Mutations in a nanobody modeled against a Halomicrobium TrmB-related protein

The target was the transcription regulator TrmB C-terminal domain-containing protein from Halomicrobium.

Target sequence: MTVDTEVFERDAILDRVRELADSAVSEVALSVPHTVLPELDATLSAAVDRGLLVLVLVWDPPHDERSKHELPSLAGRSTVARRSQDIAPVFCCVDNERGLIGNGSSITDDGSDDVATTFDFQEVAHGLYRDFVTNFWMFASEIHARAVPELPVAYDGIRHAVTNVALCLRDEVAIRCRATGRDPETGAKRTVDGRVLNVHQRMVYPASSSLPIENSILVEDDGRQWIGGPHAVLEDVAAERLSLRRA

Starting nanobody (both chains are numbered sequentially): QVQLQESGGGLVQAGDSLRLSCAASGRTISLYTMGWFRQAPGKEREFVAASGLQTYYADSVKGRFTISRNNAKNTVYLQMNSLKPEDTAVYYCVAELLGFSSIPSEDSGSAYWGQGTQVTVSS

Predicted structure:
Amino acid sequence: MTVDTEVFERDAILDRVRELADSAVSEVALSVPHTVLPELDATLSAAVDRGLLVLVLVWDPPHDERSKHELPSLAGRSTVARRSQDIAPVFCCVDNERGLIGNGSSITDDGSDDVATTFDFQEVAHGLYRDFVTNFWMFASEIHARAVPELPVAYDGIRHAVTNVALCLRDEVAIRCRATGRDPETGAKRTVDGRVLNVHQRMVYPASSSLPIENSILVEDDGRQWIGGPHAVLEDVAAERLSLRRA
Amino acid sequence: QVQLQESGGGLVQAGDSLRLSCAASGRTISLYTMGWFRQAPGKEREFVAASGLQTYYADSVKGRFTISRNNAKNTVYLQMNSLKPEDTAVYYCVAELLGFSSIPSEDSGSAYWGQGTQVTVSS
Repeated sequence: MTVDTEVFERDAILDRVRELADSAVSEVALSVPHTVLPELDATLSAAVDRGLLVLVLVWDPPHDERSKHELPSLAGRSTVARRSQDIAPVFCCVDNERGLIGNGSSITDDGSDDVATTFDFQEVAHGLYRDFVTNFWMFASEIHARAVPELPVAYDGIRHAVTNVALCLRDEVAIRCRATGRDPETGAKRTVDGRVLNVHQRMVYPASSSLPIENSILVEDDGRQWIGGPHAVLEDVAAERLSLRRA
Repeated sequence: QVQLQESGGGLVQAGDSLRLSCAASGRTISLYTMGWFRQAPGKEREFVAASGLQTYYADSVKGRFTISRNNAKNTVYLQMNSLKPEDTAVYYCVAELLGFSSIPSEDSGSAYWGQGTQVTVSS
């Protein structure tokens, strides 16, 4: 069986985006022109309803100045949405493992070549997500962020946990975080559980890190402990699971 | 790991056309920005063309050269038309993981390079 790594035509690309997002179990990162948002509405709403982290970057397609006056609402269709000042690639990455990427003129109505390339290797997904953040997300304007989530909530991913911590801290909601994982230096099993003091992130305003992809949570648990993701090397815990609850 | 092997170089007359090929192995090129650089004797290596999310050309070759790719054959091509003596150089194929950047970075250390193929254009 031959796996098709290229997807041609606007509608097929959008079908693949819907298939990817529908298959996601933890995260969706999406970059699209605003003109296709109505066609992704049900998919994005379902992803939010499943409790996923849904990051949406929207931008204006080439030569479409009239559409700048009105955007569809992204409440209920994203966790955080931003609007890029620049045309960005078409991008969908799910669970930090697989997705597609295409030219910024793809899936627009201008009749250009519509093609996207699919990927399903974690190494590729990590690099493309980093580029998505460093080249576009961090410079884009926040146009939506969800309300503080109902707690308690458990997370498999550091990005989702950090985003919700940031939303809680922004609204001055006191929270505690429990993280289980490993000591980055020794590999020994490690658990921390404490009151959240701070967060490093650039997903929601205000940003709390000068580094574009730093995601960590500071807790008080018999001293200050930094919680990072499962591949953390600088934090005190490389977390495999996290939960948040009200303090 | 990506390995690149160029072919199609040679000696031609000014005004002729030549097509370079670069066969890749180890990984599918569909995930890579593929490009061509060239280096004339005594000069620094310079960008020629790249095919990634978008296609880019150096000003000196726009309208004369065309980069293309066949992902099924894992091969990238450089069609060189209206060749001039100043196009004489060793032409290198390059691959860098597909990203939001447009042109492979000569200094990145993350790019894979071929051995090069000589193109000589006589008057």

All structures were computed, and the binding outcomes are predictions drawn from those models rather than measurements.

The first trial combined L53N in CDR2 with L97F in CDR3. Binder Leu53 had rested against target Pro89, Ile101 and Gly102, its backbone hydrogen-bonded to Asn103, while binder Leu97 had touched target Val124. The variant was predicted to bind much more weakly than the starting design, which remained the current lead. It could not be placed reliably on the target. A polar amide may have suited the nonpolar patch poorly, or the new ring may have been too bulky, but the effects could not be separated.

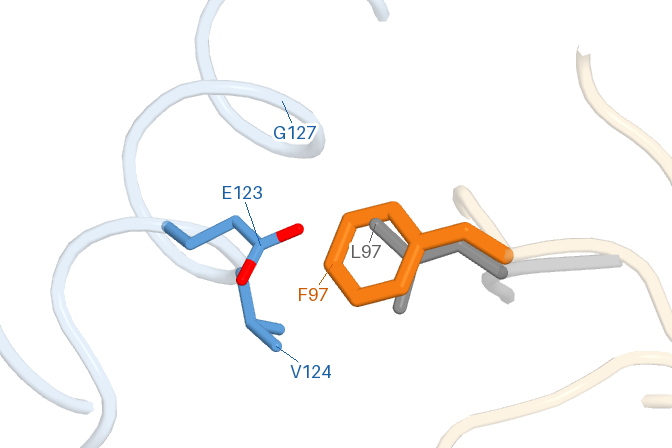
L97F near target Glu123, Val124 and Gly127, with the variant overlaid on the earlier pose (old side chain gray, new one orange, target residues blue). The close-ups each come from a single predicted structure, whose polar contacts are dashed; a bond that most other predictions lack is treated as absent in the text.

S30Y enlarged a CDR1 serine that had only grazed target Thr5 and Thr117. Weaker binding was predicted, and the mutation was dropped. The model gave no dependable binding arrangement, possibly because a rigid aromatic ring was hard to fit against these target strands.

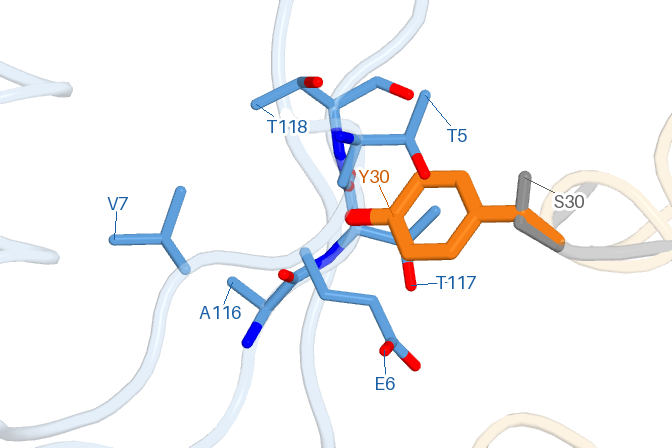
S30Y overlaid on the earlier pose, near target Thr5, Glu6 and Thr117.

F100L altered a CDR3 residue nestled among target Pro89, Phe91, Ile101, Leu128, Asp131, Phe132, Asn135 and Phe136, with a backbone hydrogen bond to Asp131. This variant was expected to bind more weakly and was set aside. Its placement was uncertain; the shorter, branched leucine may not have reached far enough into this largely hydrophobic pocket.

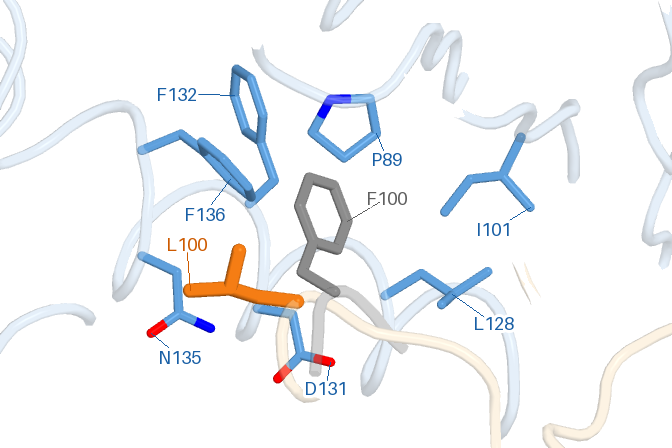
F100L among target Ile101, Leu128, Phe132 and Phe136.

F100M put methionine in place of the same pocket-filling ring. The design was predicted to bind much more tightly and became the current lead. Met100 kept the backbone hydrogen bond and the pocket contacts except Asn135, and binder Leu53 now also lay against target Asn103. A long, flexible nonpolar chain could plausibly conform to the pocket, though such similar contacts did not explain the size of the gain.

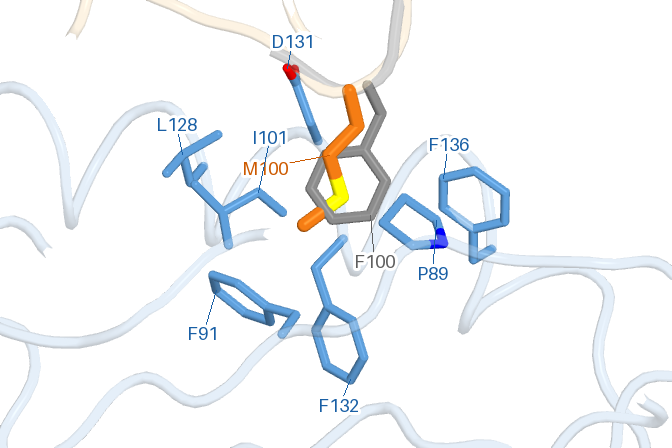
F100M among target Phe91, Ile101, Leu128, Phe132 and Phe136.

S30L replaced the CDR1 serine, which in the current lead formed a hydrogen bond with target Thr5. The prediction was for tighter binding, so the mutation was carried forward. Leu30 lay across target Thr5, Glu6 and Thr117, and covering their nonpolar portions with a medium-sized side chain probably outweighed the lost bond.

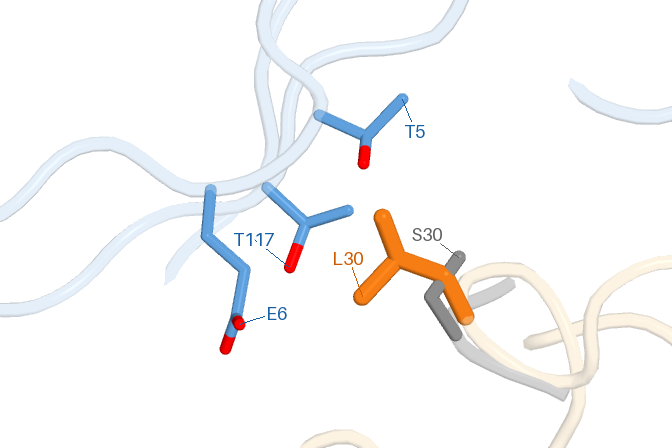
S30L beside target Thr5, Glu6 and Thr117.

L31Y changed the neighboring CDR1 leucine, which had contacted target Phe119 and Val124. Much weaker binding was predicted, and the current lead stood. Tyr31 kept those contacts and added a hydrogen bond to target Asp4, while binder Arg27 gained a salt bridge with target Glu123. These additions did not account for the decline, although the ring may have been too large for the site.

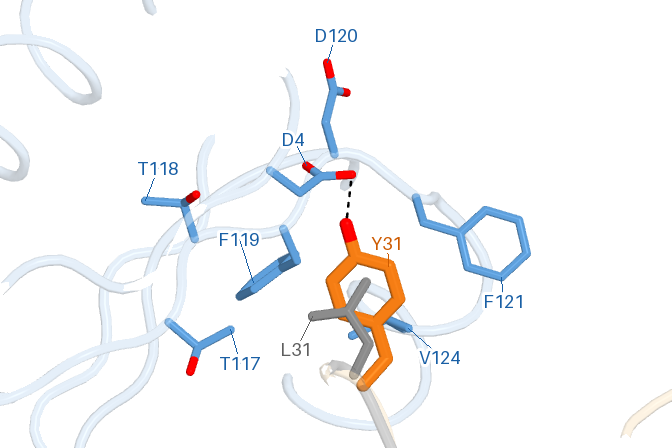
L31Y near target Asp4, Phe119, Phe121 and Val124.

The next trial paired L31V with Q54Y. Binder Leu31 had leaned on target Phe119 and Val124, whereas Gln54 in CDR2 had only brushed target Asn103. The double mutant was predicted to bind more tightly and took over as the current lead. Val31 touched target Asp4, Phe121 and Val124, and Tyr54 lay against Asn103 and hydrogen-bonded to the Gly104 backbone. Binder Thr28 also reached target Asp4, and binder Leu97 reached Phe121. The smaller valine may have let CDR1 settle closer while tyrosine secured the target loop, but neither could be credited alone.

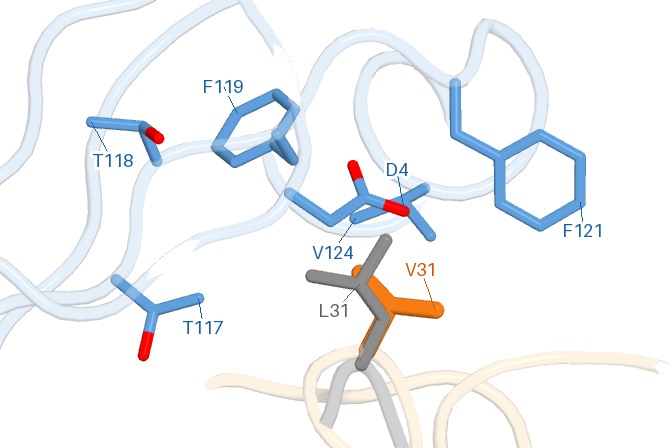
L31V near target Asp4, Phe119, Phe121 and Val124.

S105N changed a CDR3 serine that had no persistent contact with the target. Predicted binding was essentially unchanged, and the mutation was not retained. The asparagine made no lasting contact either, as might be expected of a polar exchange outside the interface.

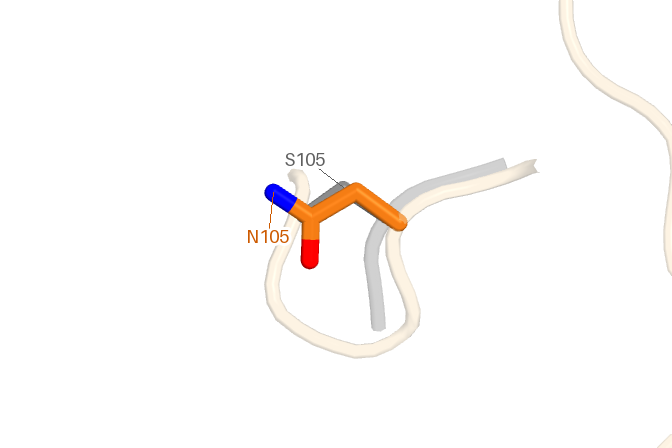
S105N, with no target residue close enough to be drawn.

L53Y replaced the CDR2 leucine that sat against target Pro89, Ile101, Gly102 and Asn103 and bonded to Asn103 through its backbone. The variant was predicted to bind far more weakly and was discarded. No reliable complex emerged, suggesting that this patch required a close fit that the larger, more polar tyrosine could not provide.

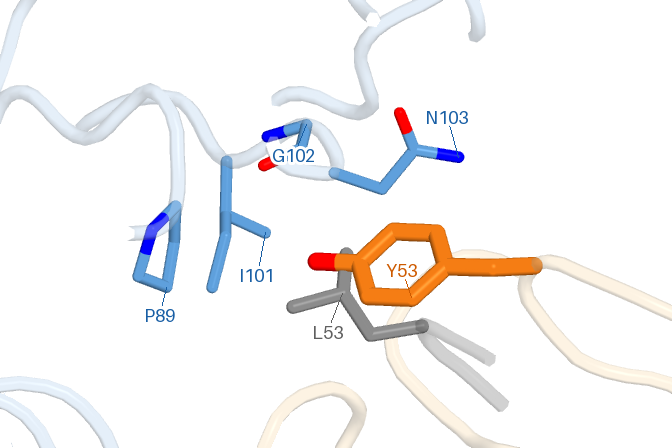
L53Y beside target Pro89, Ile101, Gly102 and Asn103.

Y54R exchanged the binder tyrosine that contacted target Asn103 and hydrogen-bonded to the Gly104 backbone. The models indicated much weaker binding, so Tyr54 was kept. Arg54 held no stable contact, binder Leu53 lost its backbone bond to Asn103, and binder Val31 and Leu97 both left target Phe121. A flexible, charged chain apparently could not reproduce the support given by the flat ring.

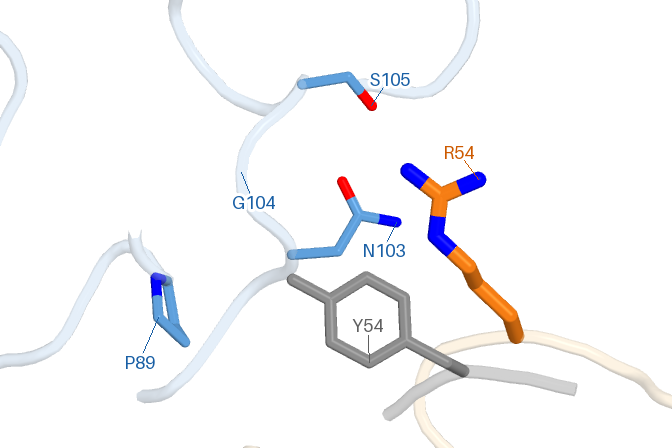
Y54R near target Pro89, Asn103 and Gly104.

L53F and Y54L were then tried together, altering the CDR2 pair that spanned target Pro89 and Ile101 through Gly104. Binding was predicted to be far weaker, and neither mutation was adopted. The nanobody's position on the target was unresolved. Phenylalanine may have crowded the Leu53 site, and leucine lacked a hydroxyl for bonding to Gly104, so either could have been responsible.

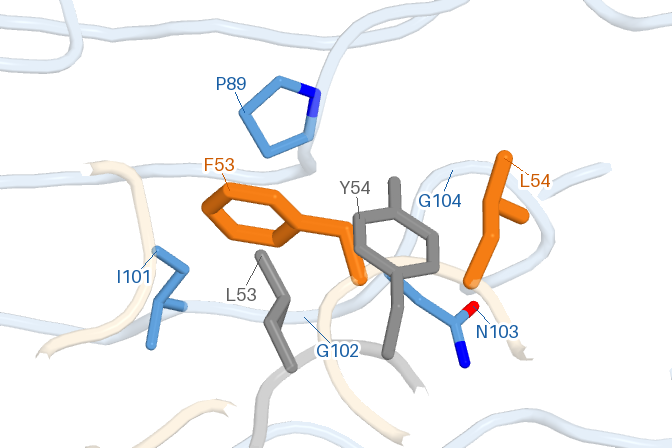
L53F and Y54L beside target Pro89, Ile101, Gly102, Asn103 and Gly104.

L30K introduced a positive charge where the binder leucine touched target Thr5 and Glu6. This design was expected to bind much more weakly, leaving the current lead in place. Lys30 contacted and hydrogen-bonded to Thr5 but formed no salt bridge with the nearby acidic residues. Binder Thr28 and Val31 lost target Asp4, and Leu53 lost its backbone bond to Asn103. Nonpolar coverage seemed to matter more here than complementary charge.

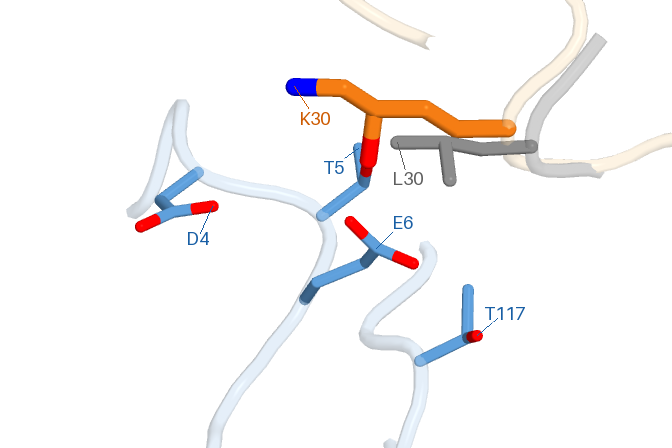
L30K near target Asp4, Thr5, Glu6 and Thr117.

M100F restored the original residue in CDR3, where methionine occupied the pocket lined by target Phe91, Ile101, Leu128, Phe132 and Phe136. The variant was predicted to bind about as tightly as the current lead, and Met100 stayed. Phe100 made the same contacts, including the backbone bond to target Asp131, although binder Val31 lost target Phe121. Methionine's earlier advantage may therefore have depended on the surrounding sequence, with either residue able to fill the pocket.

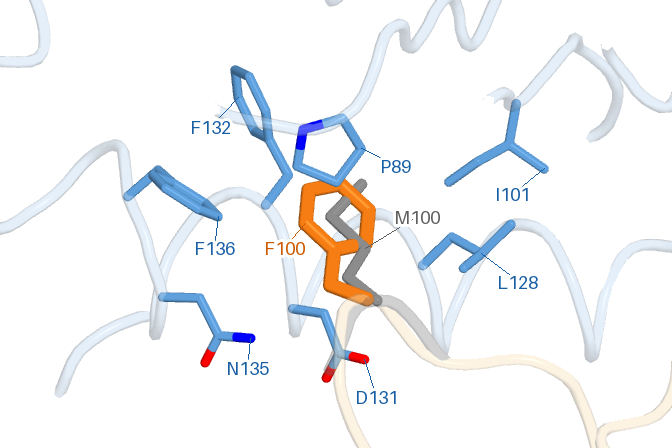
M100F among target Ile101, Leu128, Phe132 and Phe136.

T28R was combined with L53T. In CDR1, Thr28 had touched target Asp4; in CDR2, Leu53 had covered target Pro89 and Ile101 through Asn103. Much weaker binding was predicted, and both mutations were rejected. The variant had no trustworthy placement. The small, polar threonine may have left the nonpolar patch uncovered, though arginine could also have contributed.

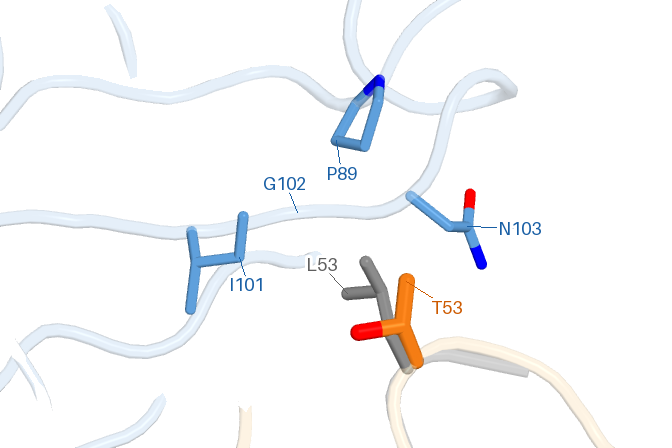
L53T overlaid on the earlier pose, beside target Pro89, Ile101, Gly102 and Asn103.

R27K preserved the charge of a CDR1 arginine that formed a salt bridge with target Asp4 and lay against Phe121. The variant was predicted to bind far more weakly and was not kept. Lys27 merely skimmed target Thr2, and binder Val31 lost Phe121. Arginine's broad, flat guanidinium group probably allowed it to engage the acid and the ring together in a way that lysine could not.

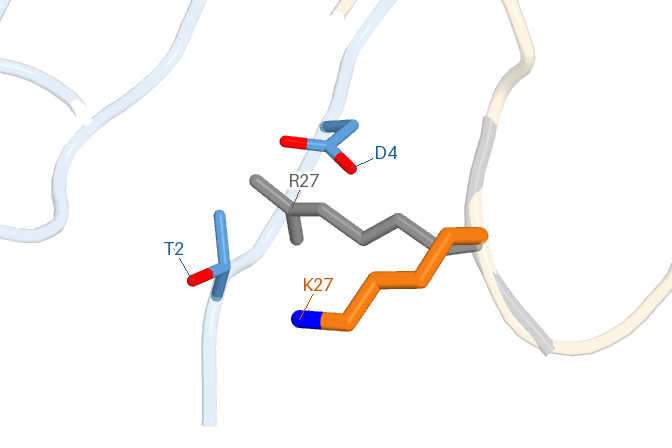
R27K near target Thr2 and Asp4, with the old binder overlaid on the new pose.

The best design overall carried S30L, L31V, Q54Y and F100M. It was predicted to bind much more tightly than the starting nanobody, and its interface was modeled with confidence.

Final sequence: QVQLQESGGGLVQAGDSLRLSCAASGRTILVYTMGWFRQAPGKEREFVAASGLYTYYADSVKGRFTISRNNAKNTVYLQMNSLKPEDTAVYYCVAELLGMSSIPSEDSGSAYWGQGTQVTVSS

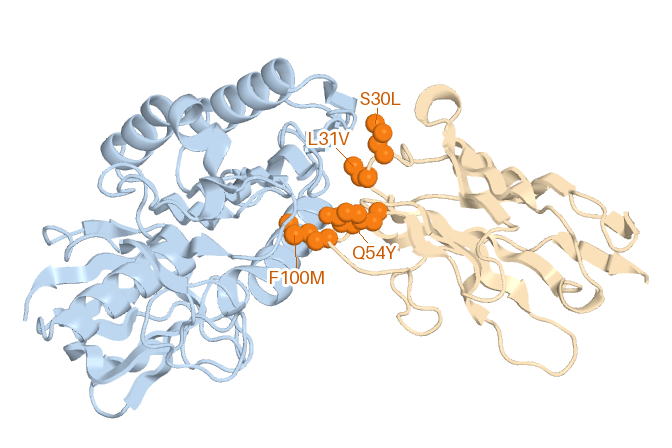
The final complex, with the target pale blue, the binder pale orange and side chains that differ from the start shown as orange spheres.

For this target, the predictions favored methionine or phenylalanine at binder position 100, filling the pocket around target Phe91, Ile101, Leu128, Phe132 and Phe136; leucine fared worse. In CDR2 they favored Leu53 against target Pro89 and Ile101, with Tyr54 along Asn103 and Gly104. Every variant that replaced Leu53 was predicted to bind much more weakly, although only tyrosine was tested alone. In CDR1 they favored Arg27 for target Asp4 and Phe121, leucine at position 30 over Thr5 and Glu6, and a compact aliphatic residue at position 31 near Val124. Binder Asn71, Leu97 and Ser101 added contacts with target Glu6, Phe121 and Asn135, respectively, but their individual importance was not tested. The substitutions to avoid, by these predictions, were tyrosine at binder position 30, 31 or 53, lysine at 27 or 30, and arginine at 54.